# Redesigning a nanobody against gonadotropin subunit beta-1

Our target is gonadotropin subunit beta-1 from Ictalurus punctatus.

Target sequence: GSECKARCCLTNISITVESDECGSCITVNTTACTGLCRTQERAYRSPVAPYFQNTCNFRDWTYETIQLPGCPLGVDSSFTYPVALSCECSQCNTEITDCGAFSMQPSSCHTHAYY

Starting nanobody, numbered sequentially rather than by an antibody scheme: EVQLVESGGGLVQAGGSLRLSCAASGFTFSSSFLGWYRQAPGKQRVVVASINSSGSTYYPDSVKGRFTISRDNAKNTVYLQMNSLKPEDTAVYYCAKIDASIARVDHWGQGTQVTVSS

Modelled complex:
Amino acid sequence: GSECKARCCLTNISITVESDECGSCITVNTTACTGLCRTQERAYRSPVAPYFQNTCNFRDWTYETIQLPGCPLGVDSSFTYPVALSCECSQCNTEITDCGAFSMQPSSCHTHAYY
Amino acid sequence: EVQLVESGGGLVQAGGSLRLSCAASGFTFSSSFLGWYRQAPGKQRVVVASINSSGSTYYPDSVKGRFTISRDNAKNTVYLQMNSLKPEDTAVYYCAKIDASIARVDHWGQGTQVTVSS
């Protein structure tokens, strides 16, 4: 079937959005990339060479915009969020950057988040 | 410390072109996603171009065919070529670092003003 079987692929997720100005905390459903990527695991690396890990990332994506409820007159009620269209495994240097692979589901509202 | 420094904004007549540049430092540029956002007075920031670490791009319909994002990993610089400018393109333009795993902006530049006169 179309199941990902834990490999990097498109996954349905929820994003929670809070707007203090609009007095709202809403959840939107969208598509993101989650899953595991094979890491090249041959031979010792030099102790001075960086270690790379493949992570599951967005390849192609688009954005959708919704209108937040409850906004006062004159307040911009738009919220824009990403929609993944395809995924890829890409290298990430684990020694100099955060190579998070699966922490995709914040359940708390965030003001000021942009996608 | 992440830094994003935009340049290239200014005043241009409708139909003209501008090229914005964003010099980046303090992070691994080649593995990051980058974007250009704009903010008109009284509006929130909205994406006008984004580019992933592999060079794949996104543009909203309002700028598609007129704006081109590109990156130079050797210079740690992302560019926005803006052609066929319209008065509605007038805004402060921001360079943004985008987290590759969740496509969320995690750092902004200071912004550069683009004004398109009719």

Every structure and outcome here is a computed prediction, with no experiment behind it.

## CDR3 and its neighbours

We begin with I102V, in CDR3, where the binder's Ile102 only grazes target Phe58, Pro82 and Tyr115. Predicted binding is about the same, so the starting sequence remains our working design. The shorter valine rests against target Phe102, while binder Thr28 gains contacts and Gln44 loses some. These shifts may simply cancel.

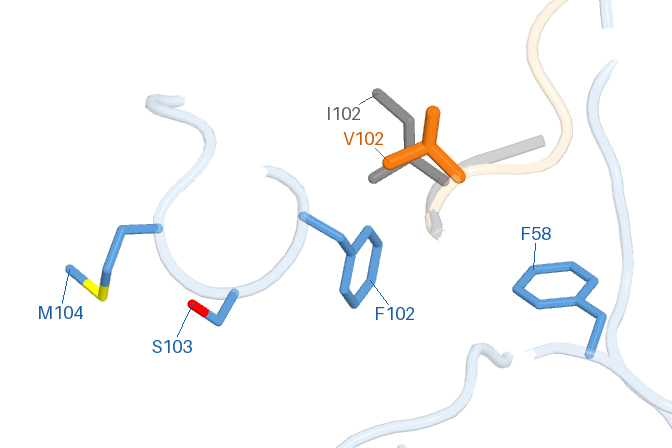
I102V beside target Phe58 and Phe102, with the old side chain gray, the new one orange and target residues blue. Throughout, dashed lines are the polar contacts of just the one model drawn; the description keeps to bonds found in a majority of the models.

Next comes S53N+S101T+R104L. In CDR2, Ser53 skims target Glu88 and Ser90. In CDR3, Ser101 brushes target Cys33 and Cys56 through Phe58, and Arg104 lies against target Ala113 and Tyr115. This variant is predicted to bind more weakly, and we leave it. Asn53 and Thr101 hydrogen-bond to target Ser90 and the Gly100 backbone, respectively, but Leu104 moves to target Pro82, and framework Tyr37 lets go of target Tyr115. Loosening that end of the target may outweigh the new bonds.

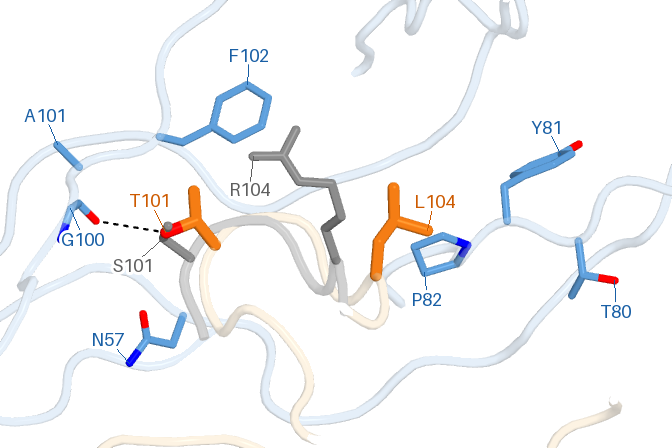
S101T and R104L, shown with target Asn57, Pro82, Gly100 and Phe102.

## CDR2 and CDR3 along the target strand

Now take N52Y. Asn52 of CDR2 touches target Trp61 and hydrogen-bonds to the backbone of target Arg59. The result is predicted to bind more tightly and becomes the working design. Tyr52 lies against target Asp60 and Trp61 and bonds to the Trp61 backbone. Binder Ile98 and Ala103 also reach that tryptophan, although Ser50 slips off it. The likely benefit is a broad ring that covers more of the strand while still offering a hydrogen bond.

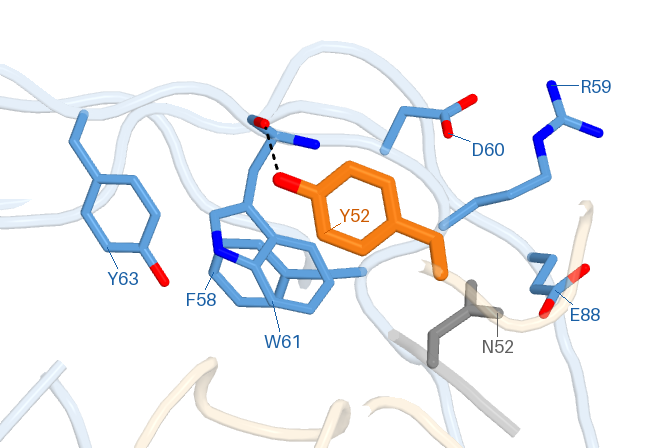
N52Y next to target Arg59, Asp60 and Trp61.

Back in CDR3, consider S101T+V105T+D106S. Ser101 skims target Cys56 through Phe58, Val105 pairs backbone to backbone with target Tyr114, and Asp106 has no lasting partner. Predicted binding hardly moves, so none of this is kept. Thr101 bonds to target Asn57, which binder Ala100 stops touching, and Thr105 adds a bond to the target's Tyr114 backbone. Such polar contacts may only replace bonds to water.

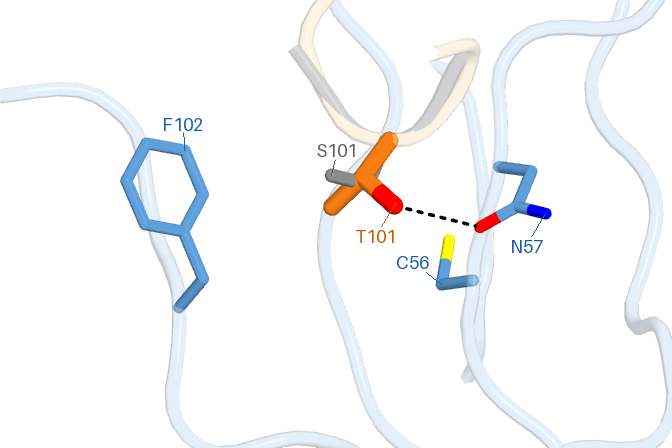
S101T among target Cys56, Asn57 and Phe102.

Our next step is K97S+I102V+A103M, all in CDR3. Lys97 makes no persistent target contact, Ile102 now rests on target Phe102, and Ala103 sits against target Phe58, Trp61 and Pro82. The prediction comes out level, and the working design stands. Met103 keeps alanine's partners, suggesting some room there. Ser97 reaches target Ile96, and Val102 meets target Ser103 and Met104. Binder Tyr52, however, loses its bond to the strand, which may offset the gains.

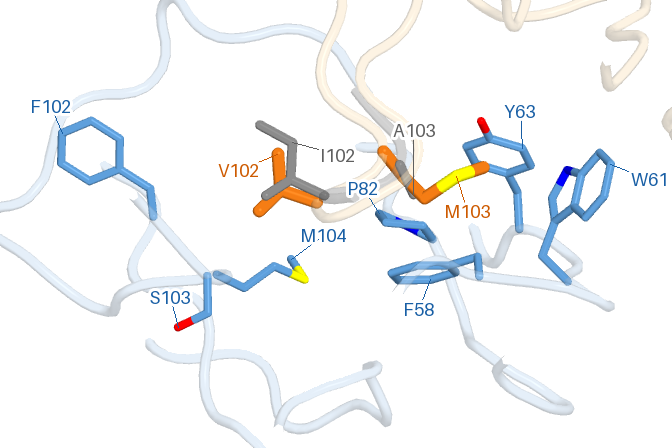
A103M and I102V with target Phe58, Trp61, Pro82, Ser103 and Met104.

What about Y52V+S54Y+Y58Q, in CDR2? Tyr52 covers target Asp60 and Trp61, Ser54 just reaches Asp60, and Tyr58 lies on target Thr62 and Tyr63. This combination is predicted to bind far more weakly and is dropped. It cannot be placed reliably on the target, so we have no new contacts to read. Stripping both rings from the strand is a plausible cause, though the added bulk at 54 could contribute.

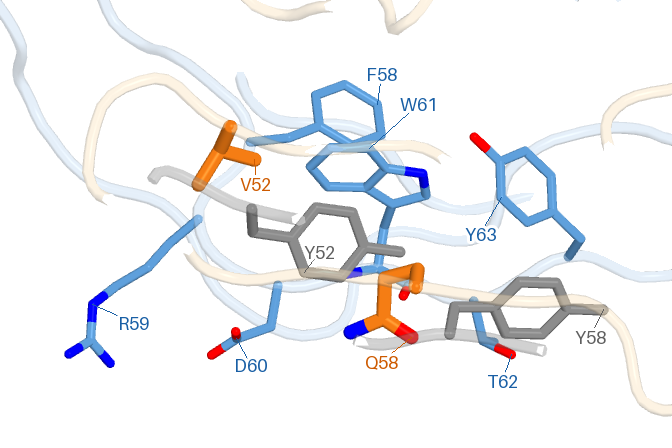
Y58Q and Y52V along the target strand from Phe58 to Tyr63.

S56N+S101T+R104A spans both loops. Ser56 lightly touches target Asp60, Ser101 skims target Cys56 through Phe58, and Arg104 leans on target Ala113 and Tyr115. Together they give a design predicted to bind more tightly, and we carry all three forward. Asn56 and its neighbour Ser54 now hydrogen-bond to target Asp60. Thr101 remains loosely engaged, and Ala104 keeps target Tyr115. Giving the acidic Asp60 hydrogen-bond donors is an attractive explanation, but no variant isolates it.

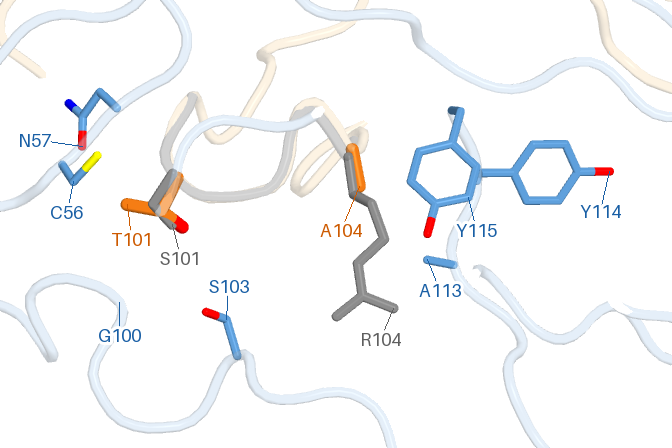
S101T and R104A near target Cys56, Asn57, Ala113 and Tyr115.

## The middle of CDR3

Let's turn to A100D. Binder Ala100 nestles against target Asn57, and its backbone pairs with that of target Phe58. With aspartate, the nanobody is predicted to bind far more weakly, so alanine stays. No dependable arrangement of the complex emerges. Backbone pairing holds chains close, and probably leaves little room for a larger, charged group that prefers water.

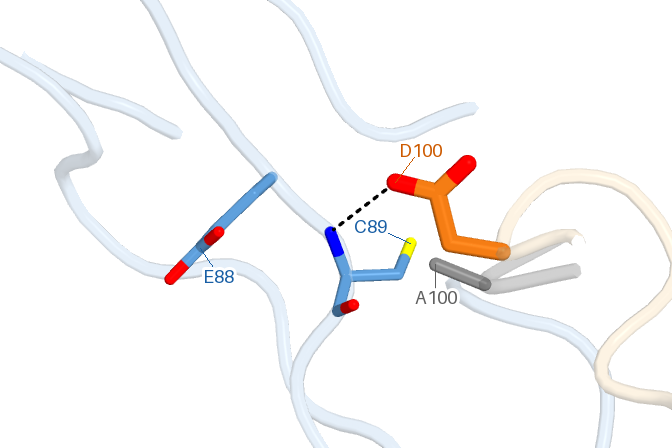
A100D with target Glu88 and Cys89, the old binder overlaid on the new pose.

Then we have I98M+T101Q+I102N. Ile98 contacts target Trp61, Thr101 brushes target Thr55 through Phe58 and Ser103, and Ile102 rests on that same serine. This variant is predicted to bind slightly more tightly and takes over as the working design. Met98 stays on the tryptophan, Gln101 bonds to the backbone of target Gly100, and Asn102 makes only glancing contacts. Glutamine's reach may help, though the small gain belongs to the whole set.

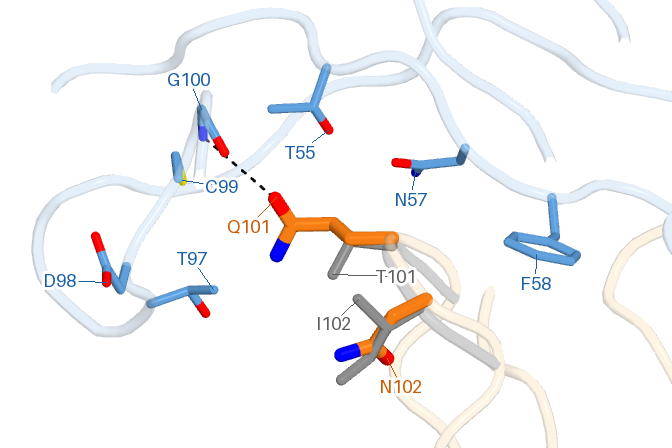
T101Q and I102N, drawn with target Asn57, Phe58 and Gly100.

In Y52S+M98I+Q101S, the outgoing residues are Tyr52 on target Asp60 and Trp61, Met98 also on Trp61, and Gln101 bonded to target Gly100. The new sequence is predicted to bind more weakly and is set aside. Ser52 still touches the tryptophan, Ile98 only grazes target Tyr63, and Ser101 bonds to the backbone of target Phe102. Binder Ser54 also loses its bond to Asp60. Thinner coverage of this strand is a likely cost.

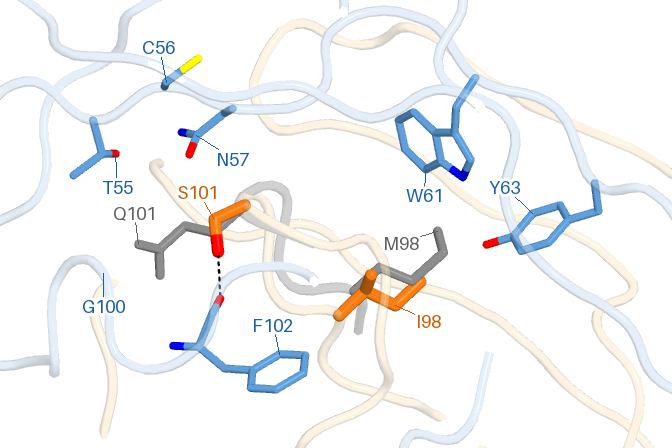
Q101S and M98I beside target Trp61, Tyr63, Gly100 and Phe102.

The following step, Y52S+Q101S+N102T, replaces the same Tyr52 and Gln101, along with Asn102, which skims target Phe58, Pro82, Phe102 and Tyr115. It too is predicted to bind more weakly, and we pass it over. The binder shifts on the target. Ser52 retains only target Trp61, and Ser101 and Thr102 hardly engage. Since Met98 is intact here, suspicion falls on the shared serines, without separating them.

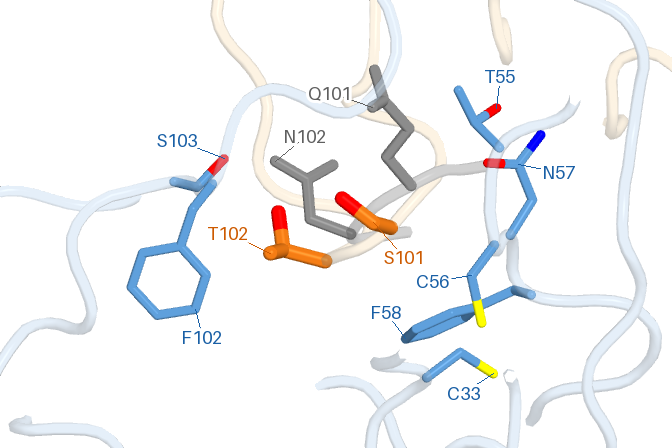
Q101S and N102T near target Cys56, Asn57, Phe58 and Phe102.

Now consider A100L+Q101V+A104V. Ala100 sits at target Asn57 and Phe58, Gln101 bonds to target Gly100, and Ala104 touches target Tyr115. Here the design is predicted to bind far more weakly, and nothing is carried forward. There is no trustworthy pose to inspect. Crowding at position 100 would fit the aspartate result, though valine at 101 also gives up side-chain hydrogen bonding.

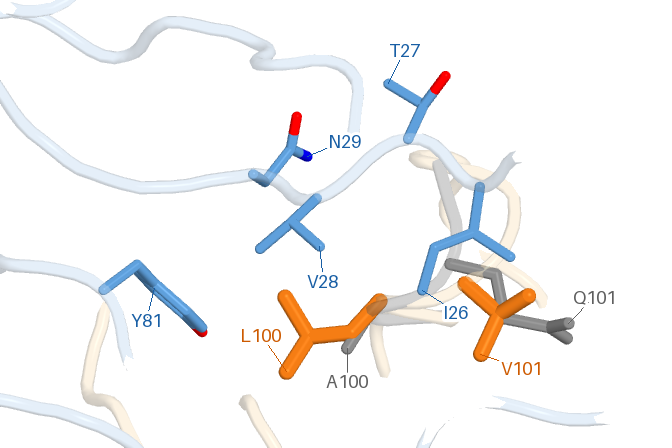
Q101V and A100L with target Ile26 through Asn29 and Tyr81, the old binder superimposed on the new pose.

With M98I+Q101S+A104L, we change the residues touching target Trp61, Gly100 and Tyr115, respectively. The variant is predicted to bind more weakly, leaving the working design in place. Ile98 keeps the tryptophan, Ser101 meets target Phe102, and Leu104 covers target Ala113 and Tyr115. The bond to Gly100 is gone, as is framework Arg45's bond to target Tyr114. Q101S has now accompanied three setbacks, which suggests, without proving, that glutamine is useful.

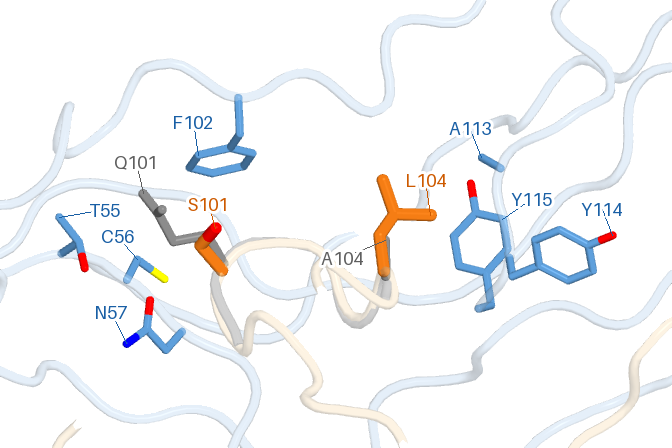
Q101S and A104L alongside target Phe102, Ala113, Tyr114 and Tyr115.

Next is N102D. Binder Asn102 has only light contact with target Phe58, Pro82, Phe102 and Tyr115. Although the shape scarcely changes, the nanobody is predicted to bind far more weakly, and asparagine stays. No convincing pose is found, and the old contacts alone hardly explain so large an effect. Perhaps a negative charge is costly among these largely nonpolar rings, where neutral isoleucine, valine and asparagine are accommodated.

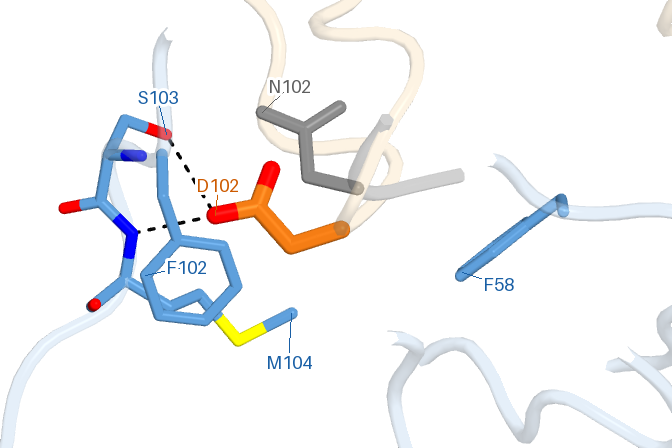
N102D with target Phe58, Phe102, Ser103 and Met104.

## Around the target's aromatic residues

We move to S50W in CDR2, where Ser50 just brushes target Tyr63. The tryptophan version is predicted to bind far more weakly and is discarded. Its placement is too uncertain to give contacts. A lightly touching serine need not have empty space beside it, and a large indole may keep the surfaces from closing.

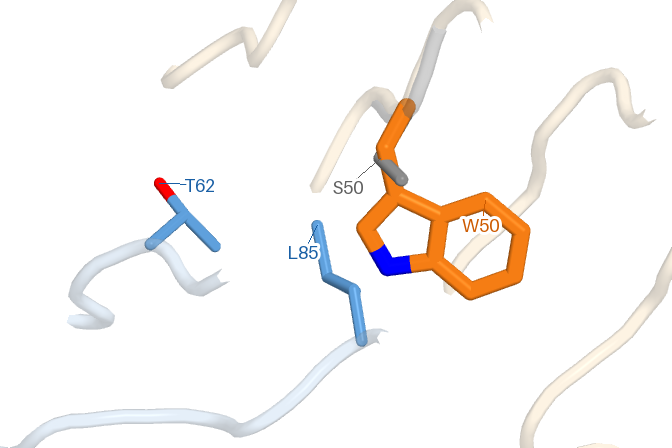
S50W with target Thr62 and Leu85, the old binder laid over the new pose.

Take Y52F+M98V+A103L. All three original residues touch target Trp61, with Tyr52 also on target Asp60 and Ala103 on target Phe58 and Pro82. Predicted binding is essentially unchanged, and so is our working design. Phe52 lies against target Asn57 and Trp61, Val98 loses steady contact, and Leu103 keeps alanine's partners. The ring at 52 may matter more than its hydroxyl, although a new bond from binder Ser50 to target Trp61 could be compensating.

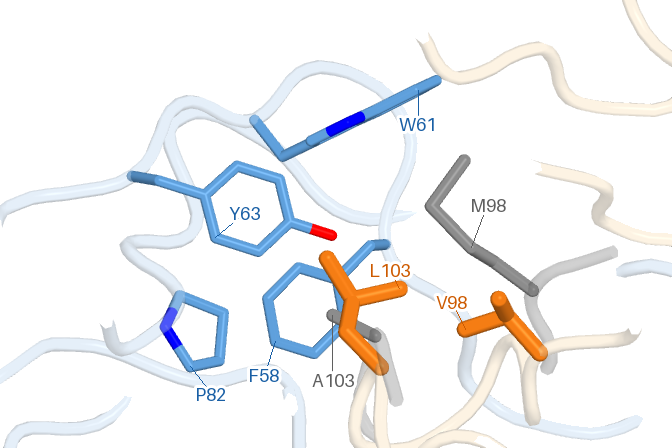
A103L and M98V beside target Phe58, Trp61, Tyr63 and Pro82.

Now look at A100Y+A103I+A104F in CDR3. Ala100 meets target Asn57 and Phe58, Ala103 meets target Phe58, Trp61 and Pro82, and Ala104 meets target Tyr115. This set is predicted to bind far more weakly and is not kept. The binder docks differently, with Tyr100 on target Ser103, Ile103 on target Ile15, and Phe104 on target Ile15, Val17 and Phe79. The enlarged loop probably no longer fits its former site, with position 100 again a suspect.

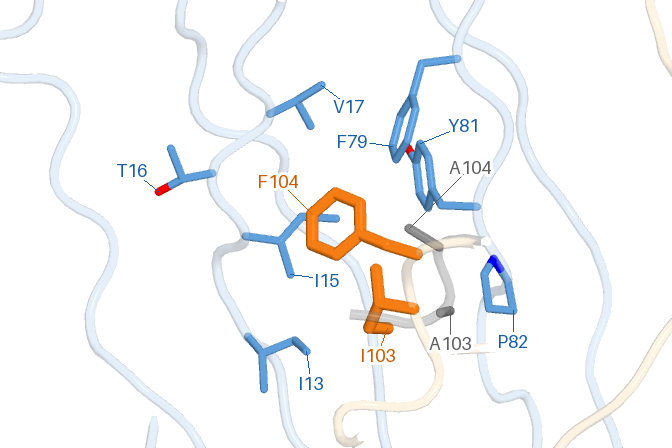
A103I and A104F with target Ile15, Val17 and Phe79, the old binder overlaid on the new pose.

## The whole interface

The best design overall carries N52Y+S56N+I98M+S101Q+I102N+R104A. It is predicted to bind far more tightly than the start, and its interface is modelled with confidence.

Final sequence: EVQLVESGGGLVQAGGSLRLSCAASGFTFSSSFLGWYRQAPGKQRVVVASIYSSGNTYYPDSVKGRFTISRDNAKNTVYLQMNSLKPEDTAVYYCAKMDAQNAAVDHWGQGTQVTVSS

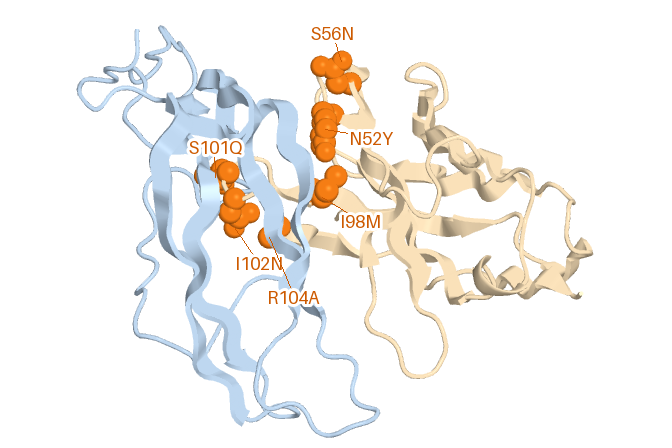
The whole final complex, with the target pale blue, the binder pale orange and side chains that differ from the start as orange spheres.

So what does this target want? The predictions favor covering its strand from Asn57 to Tyr63, especially Trp61. The clearest preference is an aromatic ring at binder position 52. Around it, binder Phe33, Met98 and Ala103 share the tryptophan, Val47 and Tyr58 cover target Tyr63, and the neutral donors Ser54 and Asn56 meet target Asp60.

In CDR3, they favor alanine at 100, where the backbones pair, and an uncharged residue at 102. A long polar side chain at 101 and a small one at 104 also look preferable, though that evidence comes from combined changes, as does the tolerance for methionine or leucine at 103. Binder Tyr37, Arg45, Val105 and Trp108 hold the target's terminal Tyr114 and Tyr115, while binder Gln44 bonds to target Asp76 and Ser78.

The predictions argue against bulk or charge at binder position 100, aspartate at 102, tryptophan at 50, and combinations that strip the aromatic rings from CDR2.